Interviewer: The target is tRNA (guanine(46)-N(7))-methyltransferase.

Its sequence is: MVQETGSISLPQKRYYRQRAHSNPIADHCFDYPAHPDDVDWQEMYPNITSDQCVEFADIGCGYGGFLVTLGEMFADRFAIGLEIRVKVSDYVMDRIKALRTLHPGKYNNIACLRTNAMKYLPNYFRKAQLDKMFFSLP

The starting nanobody, numbered sequentially along the chain, is: QLQLVESGGGLVQAGGSMRLSCAASRNLSNAAMGWHRQAPGKQRELVAKIDGGKTDSADSVKGRFTISRDNTKNTVYLQMNSLKVEDTAVYYCAALDFDHGEFYWGQGTQVTVSS

Modelled complex:
């Protein structure tokens, strides 16, 4: 949960936990583009330009710890976390929003996308576009 | 498994200099390395990074702190000059090993800058 104005805080994981017995794939009906050109990348990445693209993907990014560290270290590169679990991806999206508010001009190079990466990677990324793919532990 | 061990921290007077070292337990030739710091009550922040010979540092330390790497010793250094009280923090060495896709962190070394 993210607050605006005067009392900005990072989201708390206890409000976003995915239960161990949940089947995240049962949360099915994913929107996906027909082609990477159909994605509104500027909605996800403030200040991304047409000659820039996502180069790092954190597959199964969990609560976003690796993604945030990756974005801090490589501020000139664009990175995306891919997470299928609704509450977990919501946490990461809220975490990024809070970080951008708390640190103006920073964390605009990371974003989280809820998708099934096993199915829809080609819908989001061109062949050879990603410099690195990382597989984070649950 | 990669282990990172920081050393060289301690007490220093404002205006002084200090060099931190980070020894790695194995070869780091395909890794990006960084120094982070965490002051009391603050979030950890990147201070400097080195990747493929290119270096960068945070605005708050630019011109004062320099990161370097000696691949023959598997060691990364942070040279800190013109130290300020605001530089007081625990300093952590970090590595992103591109071969394994993992971040590794040291235990940290305390730097205290007295006025």
């Amino acid at each position: 949960m993210v607050q605006e104005t005067g009392s900005i805080s990072l989201p708390q994981k206890r409000y976003y936990r995915q239960r161990a017995h949940s089947n995240p794939i049962a949360d099915h009906c994913f929107d996906y583009p027909a082609h990477p050109d159909d994605v509104d990348w500027q909605e996800m990445y403030p200040n991304i330009t047409s000659d820039q693209c996502v180069e790092f993907a954190d597959i199964g990014c969990g609560y976003g710890g690796f993604l945030v560290t990756l974005g801090e270290m490589f501020a000139d590169r664009f990175a995306i976390g891919l997470e299928i679990r609704v509450k977990v991806s919501d946490y990461v999206m809220d975490r990024i929003k809070a970080l951008r508010t708390l640190h103006p001009g920073k964390y605009n190079n990371i974003a989280c996308l809820r998708t099934n990466a096993m199915k829809y990677l080609p819908n989001y990324f061109r062949k050879a576009q990603l410099d690195k793919m990382f597989f984070s532990l649950p | 498994q990669l282990q990172l061990v920081e050393s060289g921290g301690g007490l220093v007077q404002a205006g002084g200099s200090m060099r931190l070292s980070c020894a790695a337990s194995r070869n780091l030739s395909n890794a990006a390395m960084g120094w982070h710091r965490q002051a009391p009550g603050k979030q950890r922040e990147l201070v400097a990074k080195i990747d493929g010979g290119k270096t960068d540092s945070a605005d708050s330390v630019k011109g004062r702190f320099t990161i370097s790497r000696d691949n023959t010793k598997n060691t990364v250094y942070l040279q800190m000059n013109s130290l300020k009280v605001e530089d007081t923090a625990v300093y952590y060495c970090a590595a992103l090993d591109f071969d394994h896709g993992e971040f590794y962190w040291g235990q940290g070394t305390q730097v205290t800058v007295s006025s």

Designer: Every structure and outcome here comes from computed predictions, with no confirmation by experiment.

Interviewer: The first round changes binder Ala32 to Phe, in CDR1. How does it fare?

Designer: It comes out far behind in the prediction. Ala32 only grazes target Met73 and Phe74, and with the ring in its place the binder has no reliable placement. There is probably too little room. The start remains the working design.

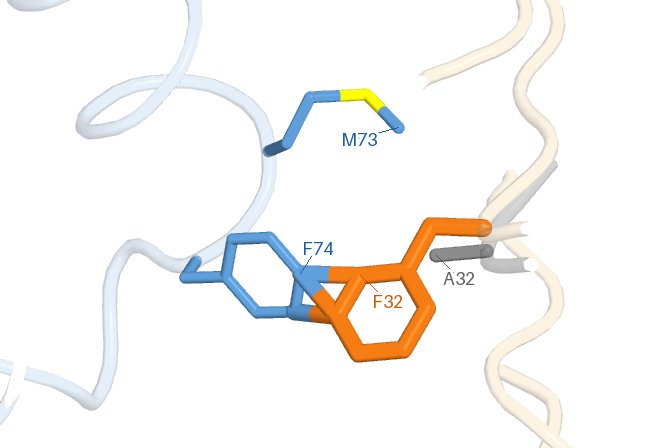
Binder Ala32 to Phe, with the old side chain gray, the new one orange, and target Met73 and Phe74 blue. Here and below, any dashes link polar atoms that lie close in one sampled model; the discussion ignores those that don't recur across predictions.

Interviewer: What about binder Asp51 to Tyr in CDR2, together with Leu96 to Lys in CDR3?

Designer: The pair falls far behind, with no dependable pose. Asp51 only brushes target Phe74, but Leu96 rests against target Phe66, Phe74 and Phe134. Burying a charge among those rings is a plausible cost, though the two replacements cannot be separated here.

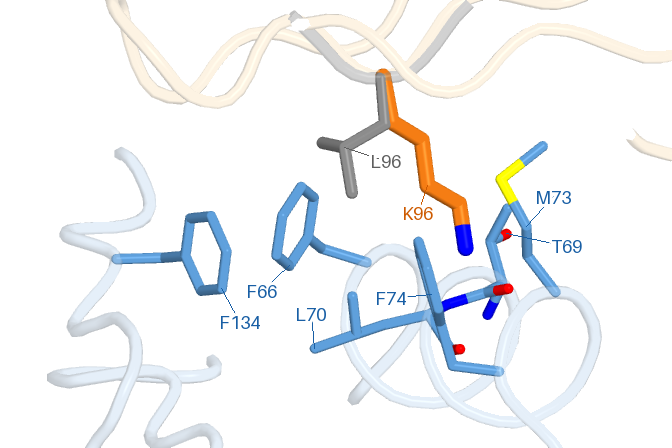
Binder Leu96 to Lys, laid onto the earlier pose, with target residues including Phe66, Phe74 and Phe134.

Interviewer: And binder Ala32 to Trp?

Designer: The prediction puts it far behind. The light contact with target Met73 and Phe74 gives way to an uncertain pose. Tryptophan is larger still than phenylalanine, so crowding is again the likely reason.

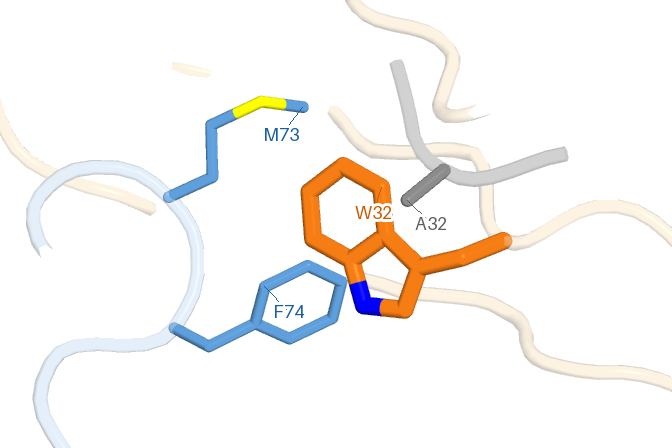
Binder Ala32 to Trp beside target Met73 and Phe74.

Interviewer: How does binder Gly34 to Thr in CDR1 do, with Glu102 to Ala in CDR3?

Designer: It comes out behind and is not kept. Thr34 presses on target Met73, which glycine hardly reaches, and binder Leu96 also gains contact with Met73. Position 102 skims target Phe66 either way. These contacts do not explain the decline.

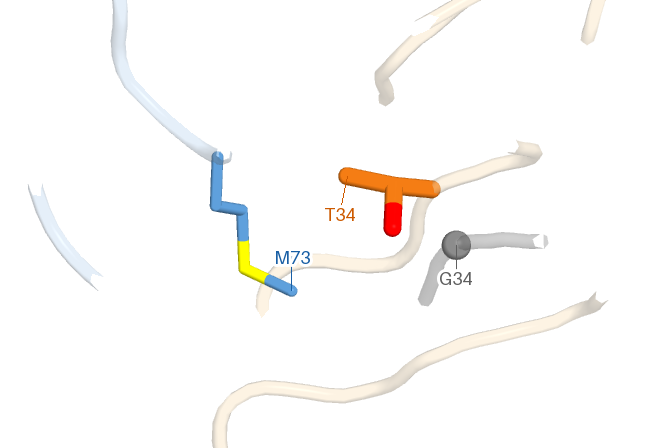
Binder Gly34 to Thr beside target Met73.

Interviewer: What happens with binder Ala32 to Leu plus Lys49 to Tyr, in CDR2?

Designer: That variant lands far behind and cannot be placed with confidence. In the working design, Lys49 lies along target Met73 and hydrogen bonds to its backbone, while Ala32 sits at the edge of Met73 and Phe74. Losing that bond, crowding position 32, or both could be responsible.

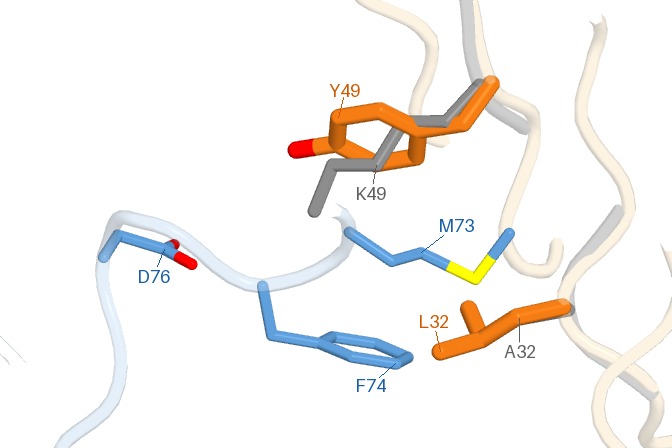
Binder Lys49 to Tyr and Ala32 to Leu, laid onto the earlier pose, with target Met73, Phe74 and Asp76.

Interviewer: And binder Lys49 to Val alone?

Designer: Far behind in the prediction, with no settled pose. Valine's short, branched side chain cannot donate a hydrogen bond to the backbone of target Met73, which suggests that the lysine helps anchor this version of the binder.

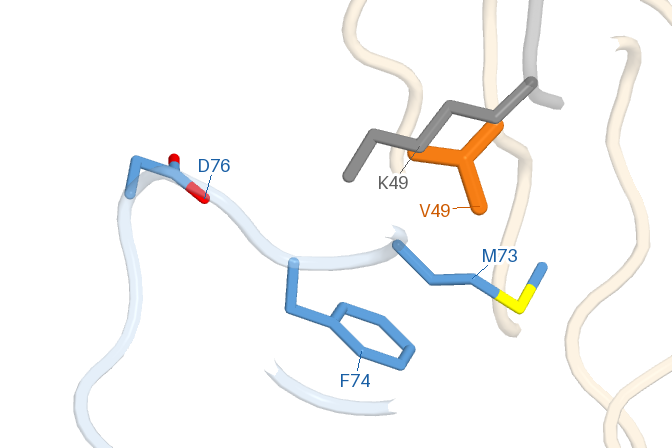
Binder Lys49 to Val near target Met73, Phe74 and Asp76.

Interviewer: This round takes binder Phe103 to Leu, in CDR3. What is the result?

Designer: It comes out ahead and becomes the working design. Phenylalanine covers target Phe66, Thr69, Leu70 and Met73 along a helix, while leucine keeps Phe66 and Thr69. Elsewhere, binder His36 gains a hydrogen bond to target Glu72, and binder Leu46 settles against the same residue. Target Phe74 gains binder Asp51 and loses binder Leu96. The smaller side chain may let the framework sit closer to the helix.

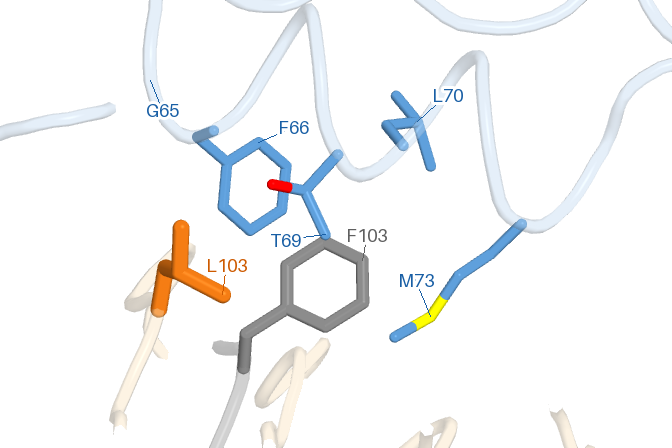
Binder Phe103 to Leu with target Gly65, Phe66, Thr69, Leu70 and Met73.

Interviewer: What about binder Gly101 to Ser with Glu102 to Pro, both in CDR3?

Designer: Together they come out far behind. Both original residues lie at the fringe of target Phe66, with Gly101 also near target Phe134 and Ser136, yet the variant has no trustworthy pose. Removing glycine and adding proline both restrict the backbone, so the loop's shape may be what suffers.

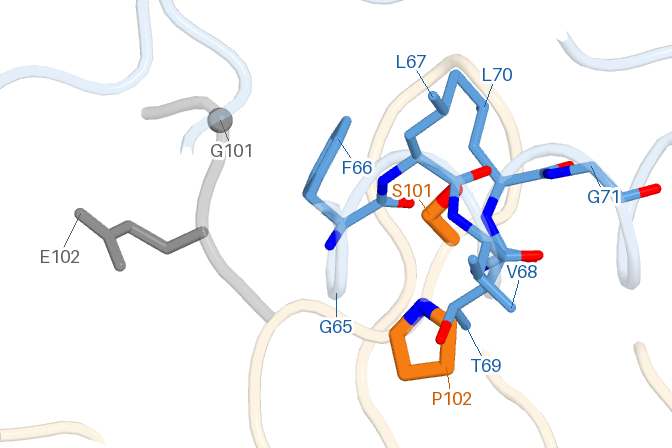
Binder Gly101 to Ser and Glu102 to Pro, laid onto the earlier pose, with target Gly65 through Gly71.

Interviewer: How does binder Ala32 to Thr compare?

Designer: It is behind in the prediction, so alanine stays. Ala32 now rests on target Phe74, and threonine reaches Met73 as well. Binder Leu96 trades target Thr69 for Phe74, binder Phe98 gains target Phe56, and binder Leu46 loses target Met73. Even modest growth here seems to disturb the surrounding fit.

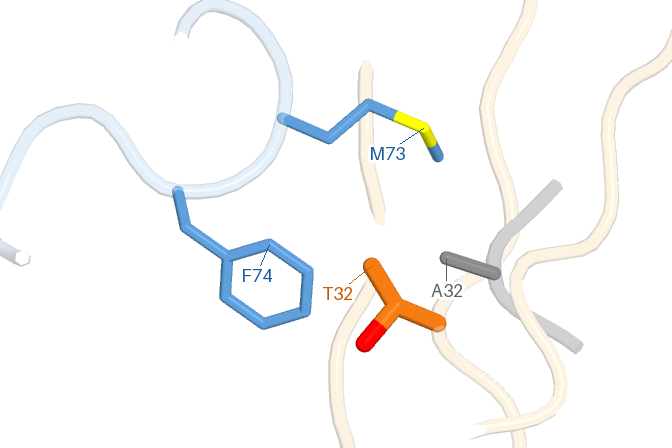
Binder Ala32 to Thr beside target Met73 and Phe74.

Interviewer: And binder Leu96 to Trp?

Designer: That drops far behind. In the working design, leucine nestles among target Phe66, Thr69, Leu70 and Met73, whereas tryptophan leaves the placement unresolved. Its chemistry suits a greasy patch, but it is probably too big.

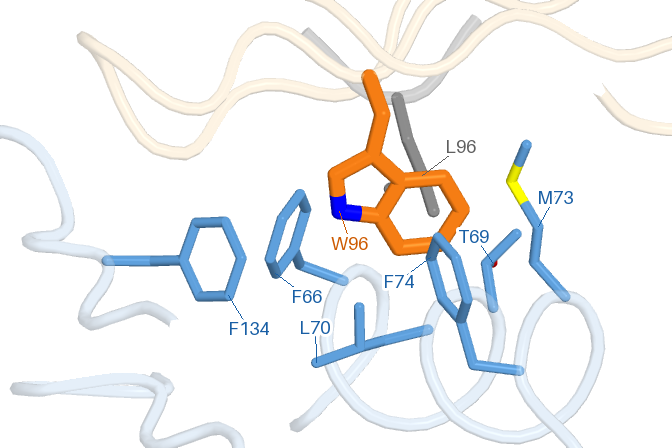
Binder Leu96 to Trp with target Phe66, Thr69, Leu70, Met73, Phe74 and Phe134.

Interviewer: What comes of binder Lys49 to Ala with Asp56 to Trp, both in CDR2?

Designer: The pair comes out ahead, and both replacements enter the working design. Ala49 gives up lysine's contacts with target Met73 and sits against Phe74. Asp56 has no consistent partner, but Trp56 lies against target Phe56, Phe74 and Arg77 and hydrogen bonds to Asp131.

The pose moves too. Binder His36 switches its hydrogen bond from target Glu72 to the Met73 backbone and leans on that residue. Binder Gln43 bonds to the backbone of target Pro104, and binder Leu46 leaves target Glu72 and Met73. His36 may be taking over the lysine's role while tryptophan adds buried surface, but neither replacement can be credited alone.

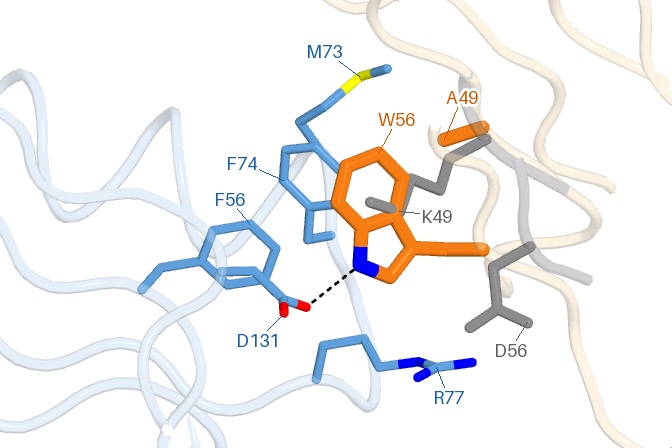
Binder Asp56 to Trp and Lys49 to Ala, the old binder laid onto the new pose, with target Phe56, Met73, Phe74, Arg77 and Asp131.

Interviewer: How about binder Met33 to Val, in CDR1?

Designer: The prediction places it far behind, without a reliable pose. Met33 scarcely meets target Met73, so the contacts offer little explanation. It may instead support the loop's shape.

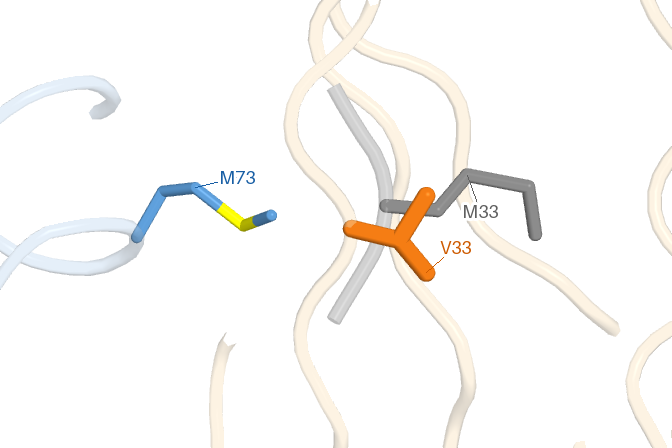
Binder Met33 to Val near target Met73.

Interviewer: What does binder Leu103 to Phe do?

Designer: It comes out ahead, returning the starting residue to the working design. Leucine here touches target Thr69, Glu72 and Met73, while phenylalanine spans Phe66, Thr69, Leu70 and Met73. As the pose shifts, binder Gln43 moves its hydrogen bond from target Pro104 to target His103 and rests against it, and the backbone of binder Arg44 bonds to target Lys106. Binder Asp51 loses a salt bridge to target Lys132, and binder Lys54 leaves target Asp131.

The preference at position 103 has therefore reversed. With Ala49 and Trp56 present, the binder apparently sits where the ring fits the helix better.

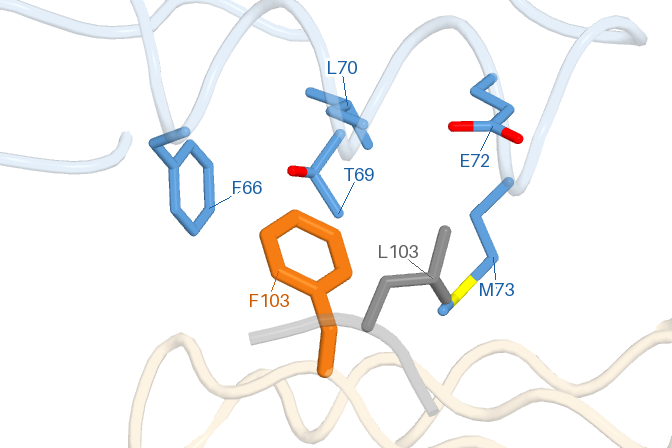
Binder Leu103 to Phe with target Phe66, Thr69, Leu70, Glu72 and Met73.

Interviewer: And binder Leu96 to Phe?

Designer: It trails far behind in the prediction. Leucine fits between target Phe66, Phe74 and Phe134, but phenylalanine yields no convincing pose. As with tryptophan, a rigid ring may not fit a space that suits leucine.

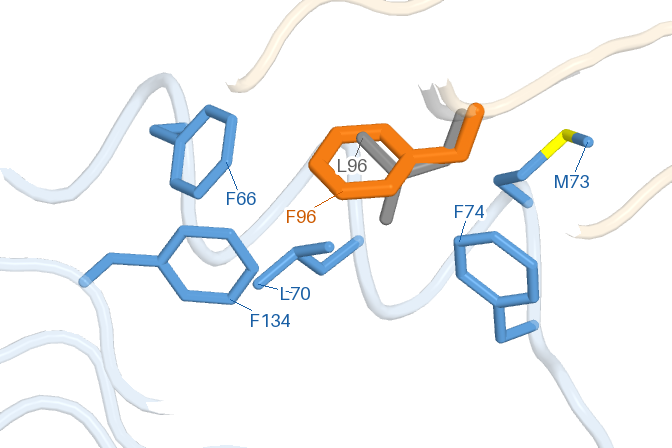
Binder Leu96 to Phe with target Phe66, Leu70, Met73, Phe74 and Phe134.

Interviewer: Where does binder Phe103 to Thr come out?

Designer: Far behind. Of the ring's contacts with target Phe66, Thr69, Leu70 and Met73, threonine keeps only Thr69. The pose changes, and although binder Asp51 gains target Phe74, binder His36 loses its bond to target Met73 and binder Leu46 leaves target Phe74 and Ala75. A small polar residue probably covers too little of this hydrophobic face.

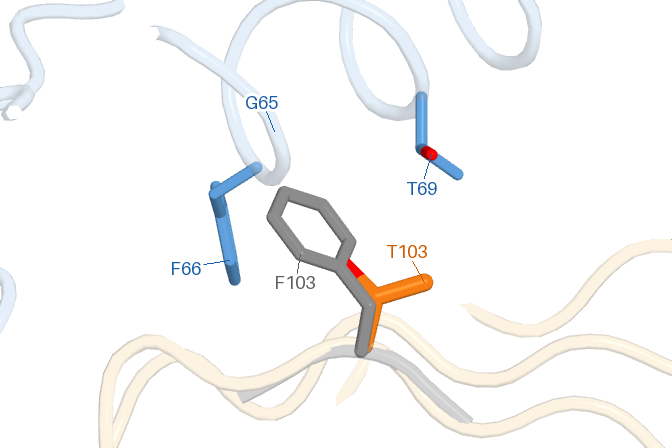
Binder Phe103 to Thr, the old binder laid onto the new pose, with target Gly65, Phe66 and Thr69.

Interviewer: What about binder Gly101 to Asp?

Designer: This replacement falls far behind. Aspartate presses on target Phe66, which glycine only skims, and binder Gln43 stops resting against target His103. Those changes hardly explain so large a drop. A charge beside the ring, or strain in a loop that needs glycine, might.

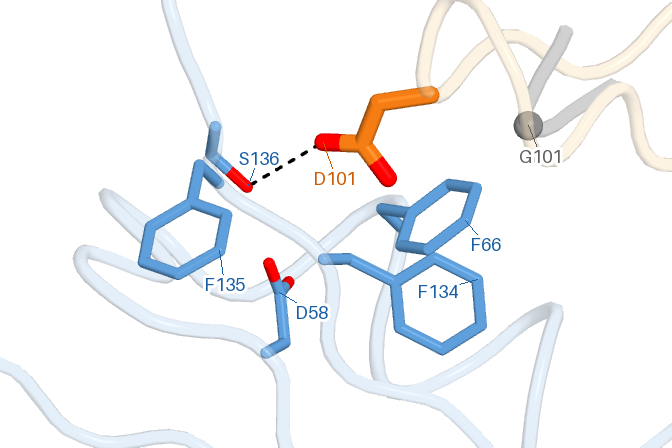
Binder Gly101 to Asp with target Asp58, Phe66, Phe134, Phe135 and Ser136.

Interviewer: And binder Asp51 to Leu?

Designer: It comes out far behind in the prediction, with its placement in doubt. Asp51 now forms a salt bridge with target Arg77, though it also sits near the like charge of target Asp131. Leucine can do neither, so the salt bridge seems to outweigh the repulsion.

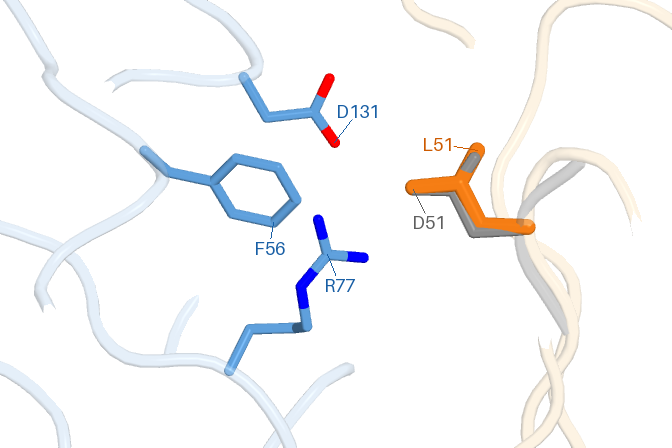
Binder Asp51 to Leu, laid onto the earlier pose, with target Phe56, Arg77 and Asp131.

Interviewer: Which design is best overall?

Designer: The one that differs from the start only by Lys49 to Ala and Asp56 to Trp. It comes out far ahead of the start, with a confidently predicted interface.

Its sequence is: QLQLVESGGGLVQAGGSMRLSCAASRNLSNAAMGWHRQAPGKQRELVAAIDGGKTWSADSVKGRFTISRDNTKNTVYLQMNSLKVEDTAVYYCAALDFDHGEFYWGQGTQVTVSS

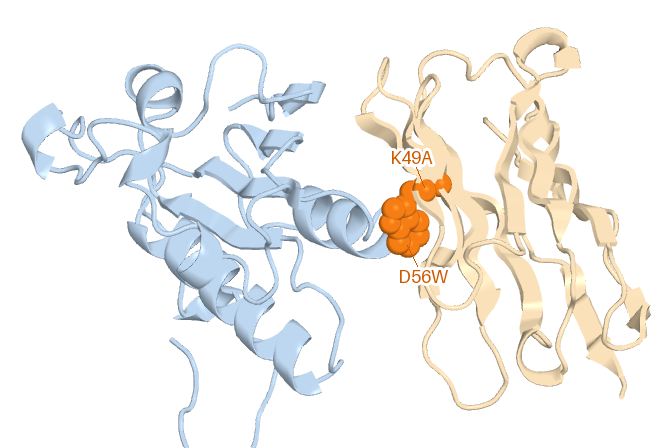
The whole final complex, with the target pale blue, the binder pale orange, and binder Ala49 and Trp56 as orange spheres.

Interviewer: What does this target want from a binder?

Designer: The predictions favor closely fitted hydrophobic side chains in CDR3. Binder Leu96 sits among target Phe66, Phe74 and Phe134, and binder Phe98 lies on target Phe56, Lys132 and Phe134. Binder position 103 covers the helix from target Phe66 to Met73, with phenylalanine favored over leucine once Ala49 and Trp56 are present. Those two are favored as a pair, and in the final pose they touch target Phe74 and Asp76, respectively.

The framework contributes too, with binder Leu46 on target Phe74 to Asp76 and binder Trp105 on target Met73. Polar links surround this core: binder His36 to the backbone of target Met73, binder Gln43 to target His103, the backbone of binder Arg44 to target Lys106, and the acidic binder Asp51 to target Arg77.

The predictions also favor keeping binder Ala32 and Gly101 small and leaving Met33 in place. They disfavor rings, and probably charge, at position 96, a small polar residue at 103, and a hydrophobic one at 51. Added contacts alone do not put a variant ahead on this surface, where fit appears to matter more.